Scientist: The target is a ParB/Sulfiredoxin domain-containing protein, with this sequence: MSITSAAVDLITLINGLKVPVGSLGMTRQSMPQIDDDKLDRFIDELAERQIDMSEETVNVSELRLMQAEINKHKIWALMRVLRSKKGLRPIIITRDDYVLDGSHRMVAKLNKGPRTKIKVIRINMNALALVRMINSDRHSFGVRYRSYSGKELDGEG

The starting nanobody, numbered sequentially along its chain, is: QVQLVESGGGVVQTGDSLMLSCTVSGHTSSIIAVGWFRQTPRKQREFVAAIRWSGGTTIYGNSVKGRFTVSRDNAKNMVYLRMNSLKPEDTAVYFCAVRSNGPGFFSSAYEYDYWGQGTQVTVSS

This is the structural model for those sequences.
């Protein structure tokens, strides 16, 4: 089986993608998922609990990951399409700069340049406390979690 | 379709208060948020404040936080912007706008689908 020069170039490019260091080590199954039609409900629930939120522009290099693992091939694919309508959804971060929602989109933005700035929603609560609160009342927040089907979870964000 | 009409603009002195109103009519069942933006001739449109249609959560621009208050009267389908401690820098045409589509930033003008005609606020020194 031979690898073409173009395939070797793509593998090298993907392997050179930057991924932030120092995750919280959370598994994909433990990460709350906020569907597009549930984002407003999620925001309203935070407001009901008197948790402040702000809309801010941040240096993407300051952001950190909750999840232990990032799929570089998915990041490469996202970099090719993020100039489309799919890039409209806000990335949501915690008080301590961890990405709650939009990890692969954040890493894709990081790879556009070392000083890339992005607009985000910041929740004024530290990441671990926030996730524990959401997990204690999943229905009120309107979040879901990836099910385990007996297959390796497909590695998608 | 949603229609928006601003009112309450005028000329005031530095330190004065003024309240703007936005009457929202038409198909209001899909409204996510109402926002206030302002425009001067040489600057891009600036976010002032927004209020979620249900739930009532408010968000403010940094330049007005602590001085301006946005509120909603559900019975009248009206949104208000109370502007206190006005400064010459607050001089602008003020627009209300409606966001009726999917997830997005409250402070980003491009997320808003329907816009009023604007009302002028002028703050004299």
């Amino acid at each position: 089986m031979s690898i073409t020069s173009a395939a070797v170039d793509l593998i090298t490019l993907i392997n050179g993608l930057k991924v932030p260091v120092g995750s919280l080590g959370m598994t994909r199954q433990s990460m709350p998922q906020i569907d597009d039609d549930k984002l407003d409900r999620f925001i309203d629930e935070l407001a009901e609990r008197q948790i402040d939120m702000s809309e801010e522009t941040v240096n993407v290099s300051e952001l950190r990951l909750m999840q232990a693992e990032i799929n570089k091939h998915k990041i490469w694919a996202l970099m090719r399409v993020l100039r489309s309508k799919k890039g409209l959804r806000p990335i949501i971060i915690t008080r301590d700069d961890y990405v709650l929602d939009g990890s692969h989109r954040m890493v894709a933005k990081l790879n556009k340049g070392p000083r890339t700035k992005i607009k985000v929603i910041r929740i004024n609560m530290n990441a671990l406390a926030l996730v524990r609160m959401i997990n204690s009342d999943r229905h009120s927040f309107g979040v879901r979690y990836r099910s385990y089907s007996g297959k390796e979870l497909d590695g998608e964000g | 379709q949603v229609q928006l009409v601003e009112s309450g603009g005028g000329v005031v002195q530095t330190g004065d208060s003024l309240m703007l109103s936005c009457t929202v009519s038409g198909h209001t069942s899909s409204i996510i948020a109402v926002g206030w933006f302002r425009q001067t001739p040489r600057k891009q449109r600036e976010f002032v404040a927004a209020i979620r249609w249900s739930g009532g959560t408010t968000i403010y621009g940094n330049s007005v936080k602590g001085r301006f208050t946005v509120s909603r009267d559900n019975a009248k389908n009206m949104v208000y912007l109370r502007m206190n401690s006005l400064k010459p820098e607050d001089t602008a045409v003020y627009f209300c706008a409606v966001r009726s589509n999917g997830p997005g930033f409250f402070s980003s003008a491009y997320e808003y689908d329907y816009w009023g005609q604007g009302t002028q606020v002028t703050v004299s020194s």

Colleague: All the structures and binding effects discussed here are computed predictions, not measurements.

Scientist: In the binder's CDR3, P103 rests on target D36 and L39, while F105 sits among target E55, P90, K119, V120 and I121. Is binding lost with P103S and F105Y together?

Colleague: Yes, predicted binding declines, so the starting design remains the baseline. The variant has no reliable modelled placement. Serine may loosen the loop, or tyrosine's hydroxyl may be awkward to accommodate, but this pair cannot separate the two.

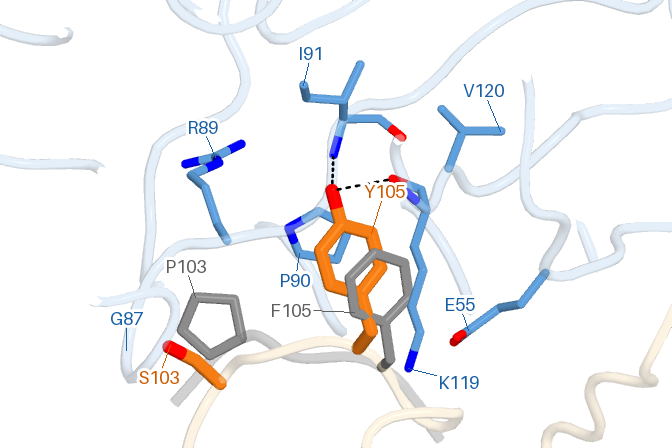
P103S and F105Y near target E55, P90 and K119, with old side chains in gray, new ones in orange and target residues in blue. Dashes in these pictures mark polar contacts in a single prediction; only those that persist from model to model count as bonds in the text.

Scientist: Take F105Y alone, at that same patch of target strands and loop. Does this variant retain less affinity than the baseline?

Colleague: Yes, it is predicted to retain less, and its position on the target is uncertain. One added hydroxyl is enough to hurt here, perhaps because partly burying a polar group costs it favourable contact with water.

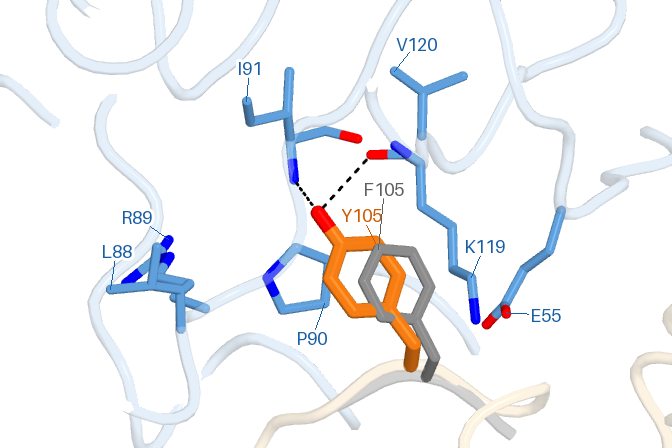
F105Y beside target E55, P90, I91 and K119.

Scientist: Binder G104 only grazes target L88 and P90, next to the F105 site. What is the impact of G104P with F105L on binding strength?

Colleague: Predicted strength decreases sharply, and no dependable complex emerges. Proline may forbid a backbone shape that glycine allows, and leucine lacks phenylalanine's broad, flat face. Either could be responsible.

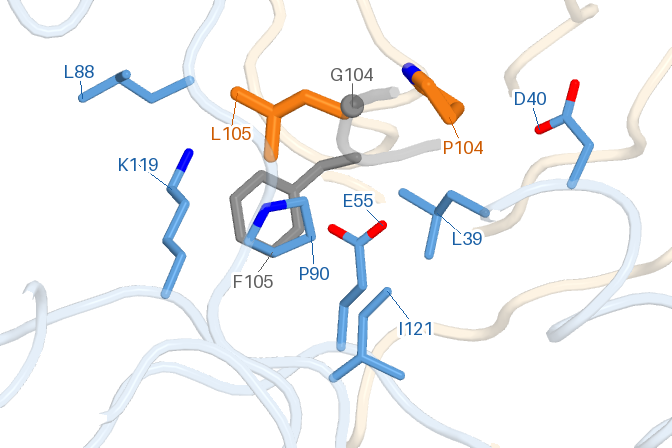
G104P and F105L with target E55, L88, P90 and I121.

Scientist: R99, also in CDR3, forms a salt bridge with D40 on a target helix. Does the R99W variant bind more tightly than the baseline?

Colleague: No; modelled binding is weaker, with no trustworthy arrangement to inspect. Tryptophan is bulky and neutral, so a likely cost is the loss of a positive partner for target D40.

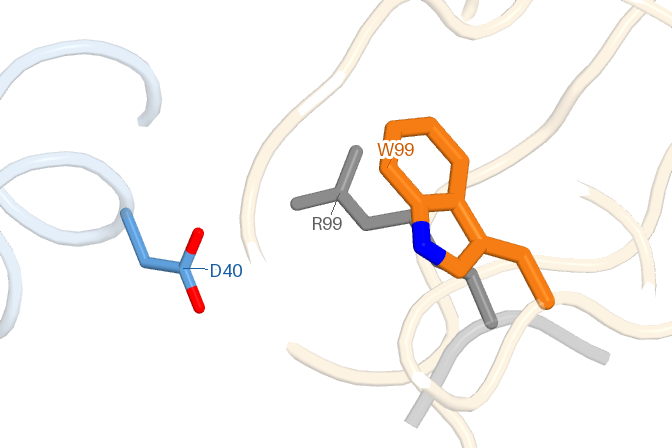
R99W beside target D40.

Scientist: G56 in CDR2 makes no consistent contact with the target. How does G56A affect the thermodynamic favourability of binding?

Colleague: It goes up in the prediction, and this variant becomes the baseline. A56 just brushes target D44 and A47, but binder T57 now meets target I43, and binder I59 meets target M53. Alanine is less flexible than glycine, so it may settle CDR2 in a shape that seats its neighbours better.

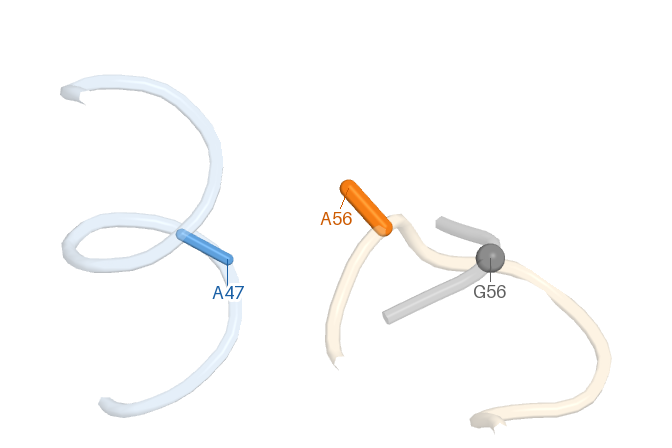
G56A near target A47.

Scientist: Binder P103 now lies against target D36, L39 and R89. Might the P103R variant be expected to bind more poorly?

Colleague: Yes, much poorer binding is expected, and the variant cannot be placed with confidence. Arginine could in principle pair with target D36, but it may be repelled by target R89, and it gives up proline's restraint on the loop.

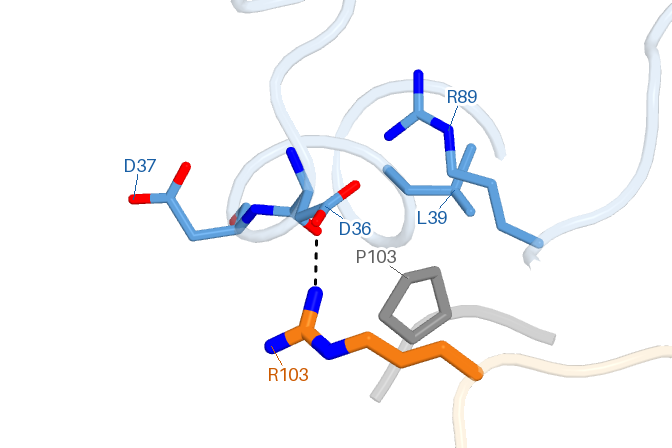
P103R among target D36, D37, L39 and R89.

Scientist: S107 in CDR3 touches target E55 and hydrogen bonds to it through the backbone, with further hydrogen bonds to E55 and target K119. Is binding lost with S107H?

Colleague: Yes, predicted binding declines steeply, leaving no credible bound structure. Serine's small hydroxyl seems suited to this close approach to the target's strands, where a histidine ring probably cannot keep the same geometry.

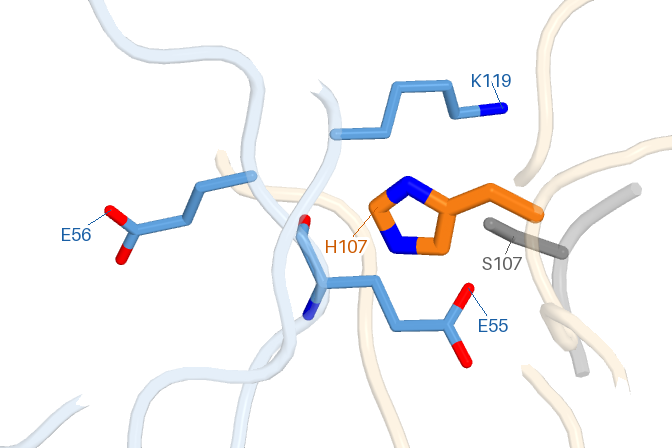
S107H near target E55, E56 and K119.

Scientist: R52 in CDR2 lies against target D40 and D44 and forms salt bridges with both. Does the R52S variant retain less affinity than the baseline?

Colleague: No, it is predicted to hold more, so R52S joins G56A in the baseline. S52 hydrogen bonds to target D44, binder S54 gains a hydrogen bond to it too, and binder A56 settles against it. Exposed salt bridges can be worth little once the costs of shedding water and ordering a long side chain are paid. Removing the arginine may let CDR2 fit the helix more closely.

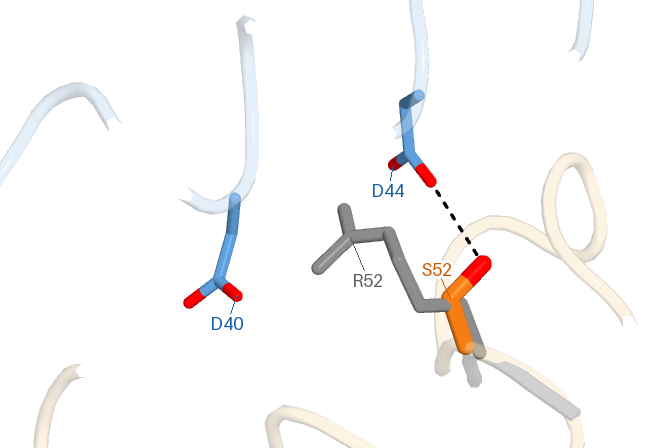
R52S with target D40 and D44.

Scientist: On this baseline, binder F105 still contacts target E55, P90, K119, V120 and I121. Does F105Y make it bind more tightly here?

Colleague: No, computed binding is essentially unchanged, and the baseline keeps phenylalanine. Y105 preserves the packing and adds hydrogen bonds to the backbone of target I91 and K119, while binder I59 reaches target E55. Those bonds may only repay the cost of burying the hydroxyl. The same mutation hurt the starting design, so its effect appears to depend on the rest of the binder.

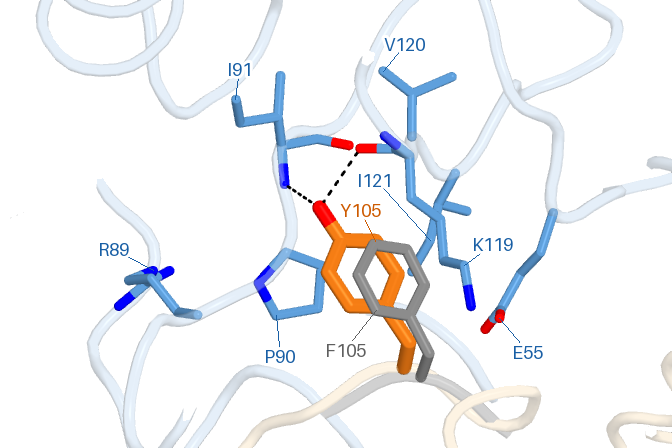
F105Y among target E55, P90, I91, K119 and I121.

Scientist: What is the impact on binding strength of F105W, which puts a larger ring against those same target residues?

Colleague: Predicted strength decreases greatly, and the variant finds no convincing fit. The site probably has room for a single ring but not for tryptophan's fused pair.

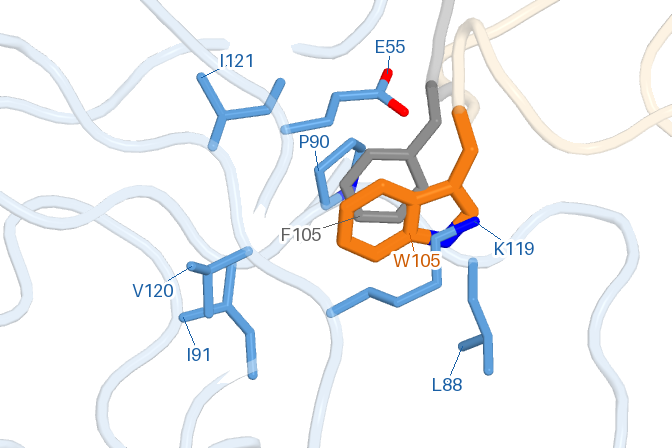
F105W beside target E55, P90, V120 and I121.

Scientist: Binder S107 still hydrogen bonds to target E55 and K119. How does S107K affect the favourability of binding?

Colleague: It goes far down in the prediction, with no reliable contacts to read. Although target E55 offers an opposite charge, lysine may be too long to replace serine's bonds, and it would bring a positive charge close to target K119.

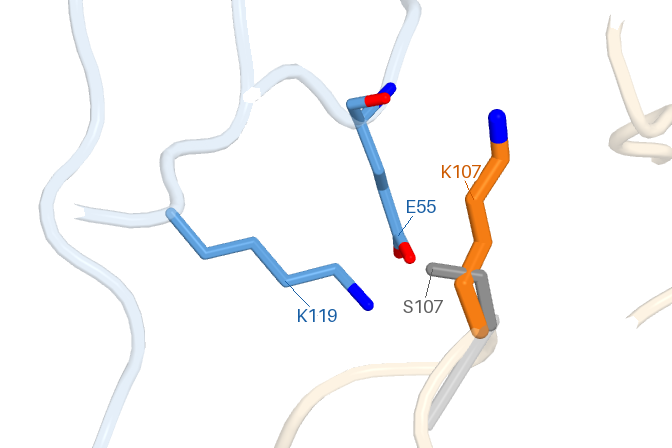
S107K laid onto the earlier design's pose, beside target E55 and K119.

Scientist: Binder A56 rests on target D44 and E48, and binder P103 on target D36, L39 and R89. Might A56L with P103Y be expected to bind more poorly?

Colleague: Yes, poorer binding is expected. Y103 keeps proline's partners, but L56 retains only target D44. Binder F106 also stops packing against target E55, and binder Y110 leaves target K86. The extra bulk may nudge the loops out of place, though neither mutation can be singled out.

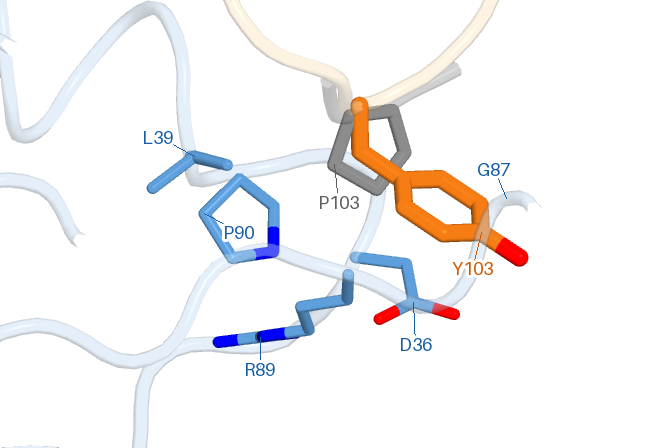
P103Y with target D36, L39 and R89.

Scientist: Binder S52 hydrogen bonds to target D44, and P103 has those same partners. Is binding lost with S52K and P103F?

Colleague: Yes, modelled binding declines severely. K52 forms salt bridges with target D40 and D44, while F103 keeps target D36 and L39 but loses R89. Binder A56 and I59 gain contacts with target A47 and E55, respectively. However, binder S54 and A56 both let go of target D44, and binder R99 loses its bridge to target D40. The new interactions may displace more useful ones, with each mutation's share unresolved.

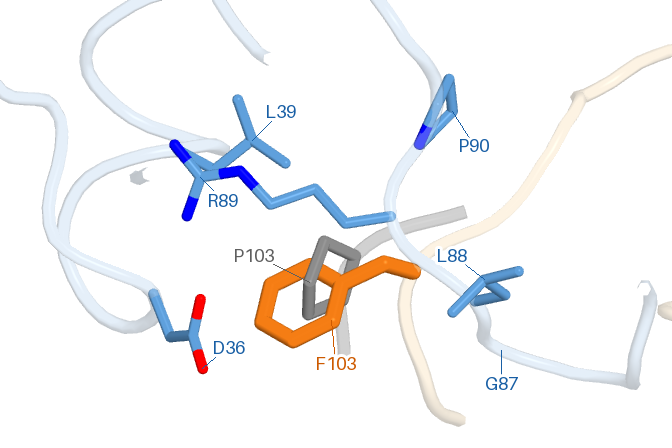
P103F near target D36, L39, R89 and P90.

Scientist: In the baseline's CDR3, R99 pairs with target D40 and Y110 leans on target K86. Does a variant with R99N and Y110W retain less affinity?

Colleague: Yes, far less is predicted, and its binding geometry is unclear. As with R99W, the charge facing target D40 disappears. That is a plausible cause, but the larger ring at binder position 110 could also contribute.

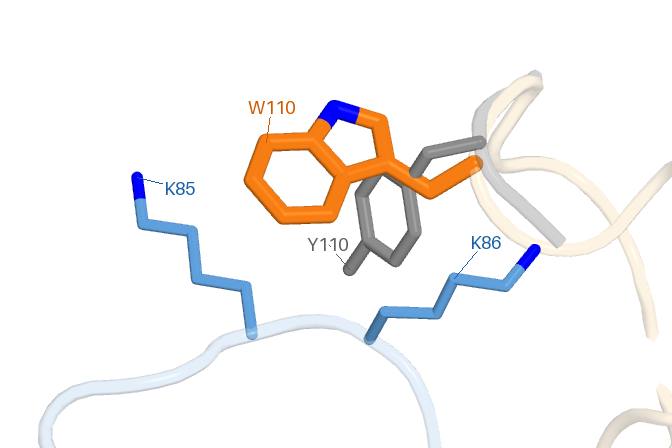
Y110W superimposed on the earlier design's pose, near target K85 and K86.

Scientist: F106 in CDR3 touches target E55 and makes a backbone hydrogen bond to it, beside binder S107's bonds to target E55 and K119. What do F106Y and S107W together do to binding strength?

Colleague: Computed strength decreases sharply, without a well-defined complex. Given the histidine and lysine results, I suspect crowding at binder position 107, although this variant does not isolate it.

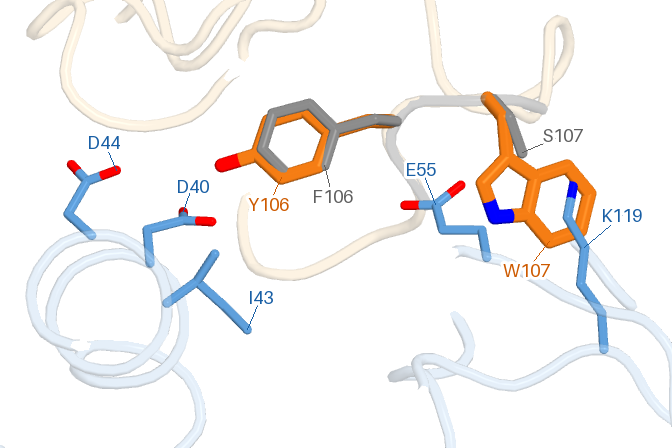
F106Y and S107W laid onto the earlier design's pose, with target D40, E55 and K119.

Scientist: E111 in CDR3 has no steady target partner, while binder F106 holds target E55. Does a variant with F106Y and E111W bind more tightly than the baseline?

Colleague: Yes, it is predicted to bind more tightly, and both mutations enter the baseline. Y106 keeps the backbone bond to target E55 and adds a hydrogen bond to target D40, while W111 lies against target K85. Binder I59 gains target E55, binder Y110 shifts from target K86 to L88, and binder S108 loses its hydrogen bond to target K119.

A tyrosine hydroxyl suits a carboxylate, and tryptophan can cover lysine's hydrocarbon stem, so either mutation or both may help. The result also points towards S107W as the trouble in the previous pair.

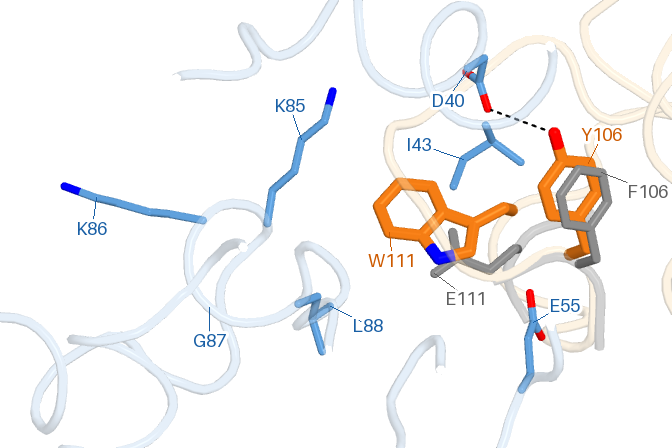
F106Y and E111W with target D40, E55, K85 and L88.

Scientist: With Y106 beside it, binder F105 still occupies the patch of target E55, P90, K119, V120 and I121. How does F105Y now affect the favourability of binding?

Colleague: It goes down a long way in the prediction, and no placement is dependable. Perhaps the altered CDR3 has less freedom to accommodate the hydroxyl, but there are no contacts to confirm that.

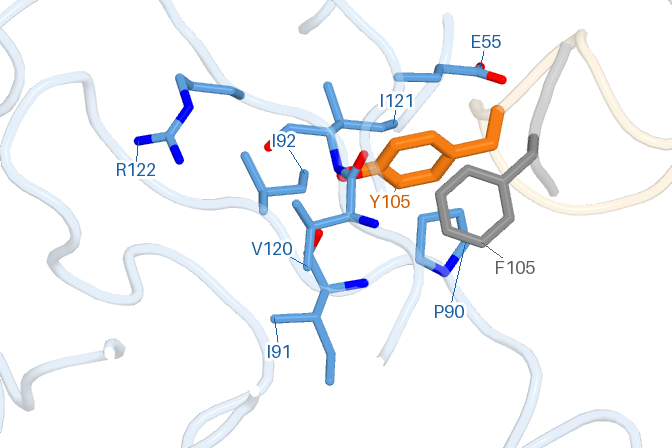
F105Y superimposed on the earlier design's pose, among target E55, P90, I91 and I121.

Scientist: G102 in CDR3 only skims target K85, and binder F105 sits in its usual patch. Might G102S with F105Y be expected to bind more poorly than the baseline?

Colleague: Yes, much poorer binding is expected. Yet S102 hydrogen bonds to target D40, and Y105 keeps the ring's packing while bonding to the backbone of target I91 and K119. Binder S108 regains target K119, and binder Y110 and W111 reach target G87, though binder I59 loses target E55 and Y110 loses target L88. These contacts do not explain so large a drop, and they show that added hydrogen bonds need not improve a design.

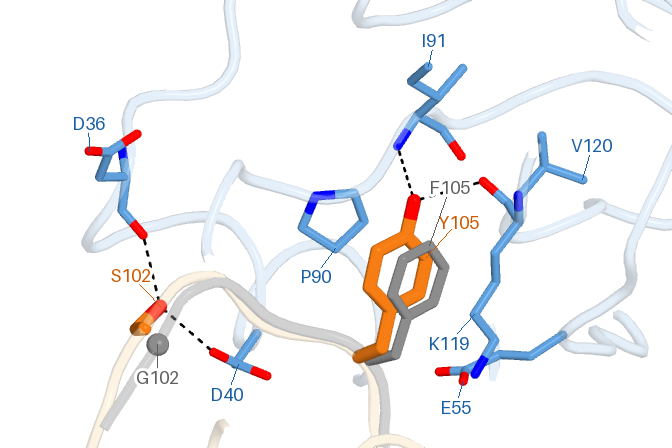
G102S and F105Y near target D40, E55, I91 and K119.

Scientist: Which design comes out best overall?

Colleague: The one carrying R52S, G56A, F106Y and E111W, which is predicted to bind far better than the start: QVQLVESGGGVVQTGDSLMLSCTVSGHTSSIIAVGWFRQTPRKQREFVAAISWSGATTIYGNSVKGRFTVSRDNAKNMVYLRMNSLKPEDTAVYFCAVRSNGPGFYSSAYWYDYWGQGTQVTVSS

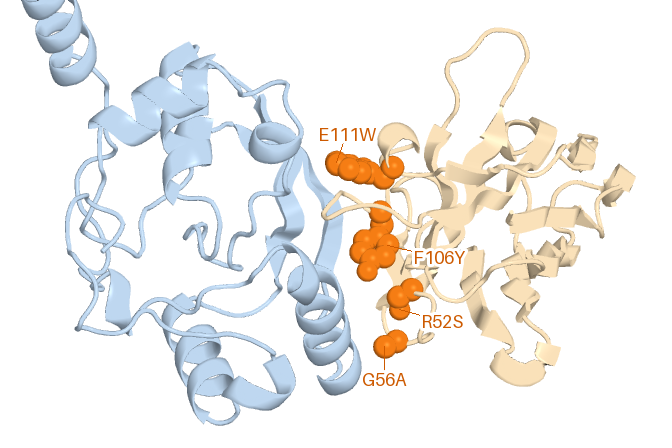
The whole final complex, with the target in pale blue, the binder in pale orange and the side chains changed by R52S, G56A, F106Y and E111W as orange spheres.

Scientist: What does this target want from a binder?

Colleague: The predictions favour a CDR3 that fits closely against the target's strands, with phenylalanine at 105 against target P90, V120 and I121, backbone bonds from 106 and 107 to target E55, and a small serine at 107 linking target E55 and K119. On the acidic helix, they favour positive R99 and the hydroxyl of Y106 facing target D40, with compact P103 against target D36 and L39. Target D44 is best served by small CDR2 residues: S52, S54 and T57 for hydrogen bonds, and A56 for packing. Aromatic Y110 and W111 cover target L88 and K85, though the benefit of W111 is seen only together with Y106.

The predictions argue against large side chains at binder position 107, removing the charge at 99, and replacing the proline at 103, although several of those mutations come paired with others. At 105, tryptophan fares badly and tyrosine at best breaks even. At 52, they favour a short hydrogen-bonding side chain over a long positive one, even though the target surface there is acidic.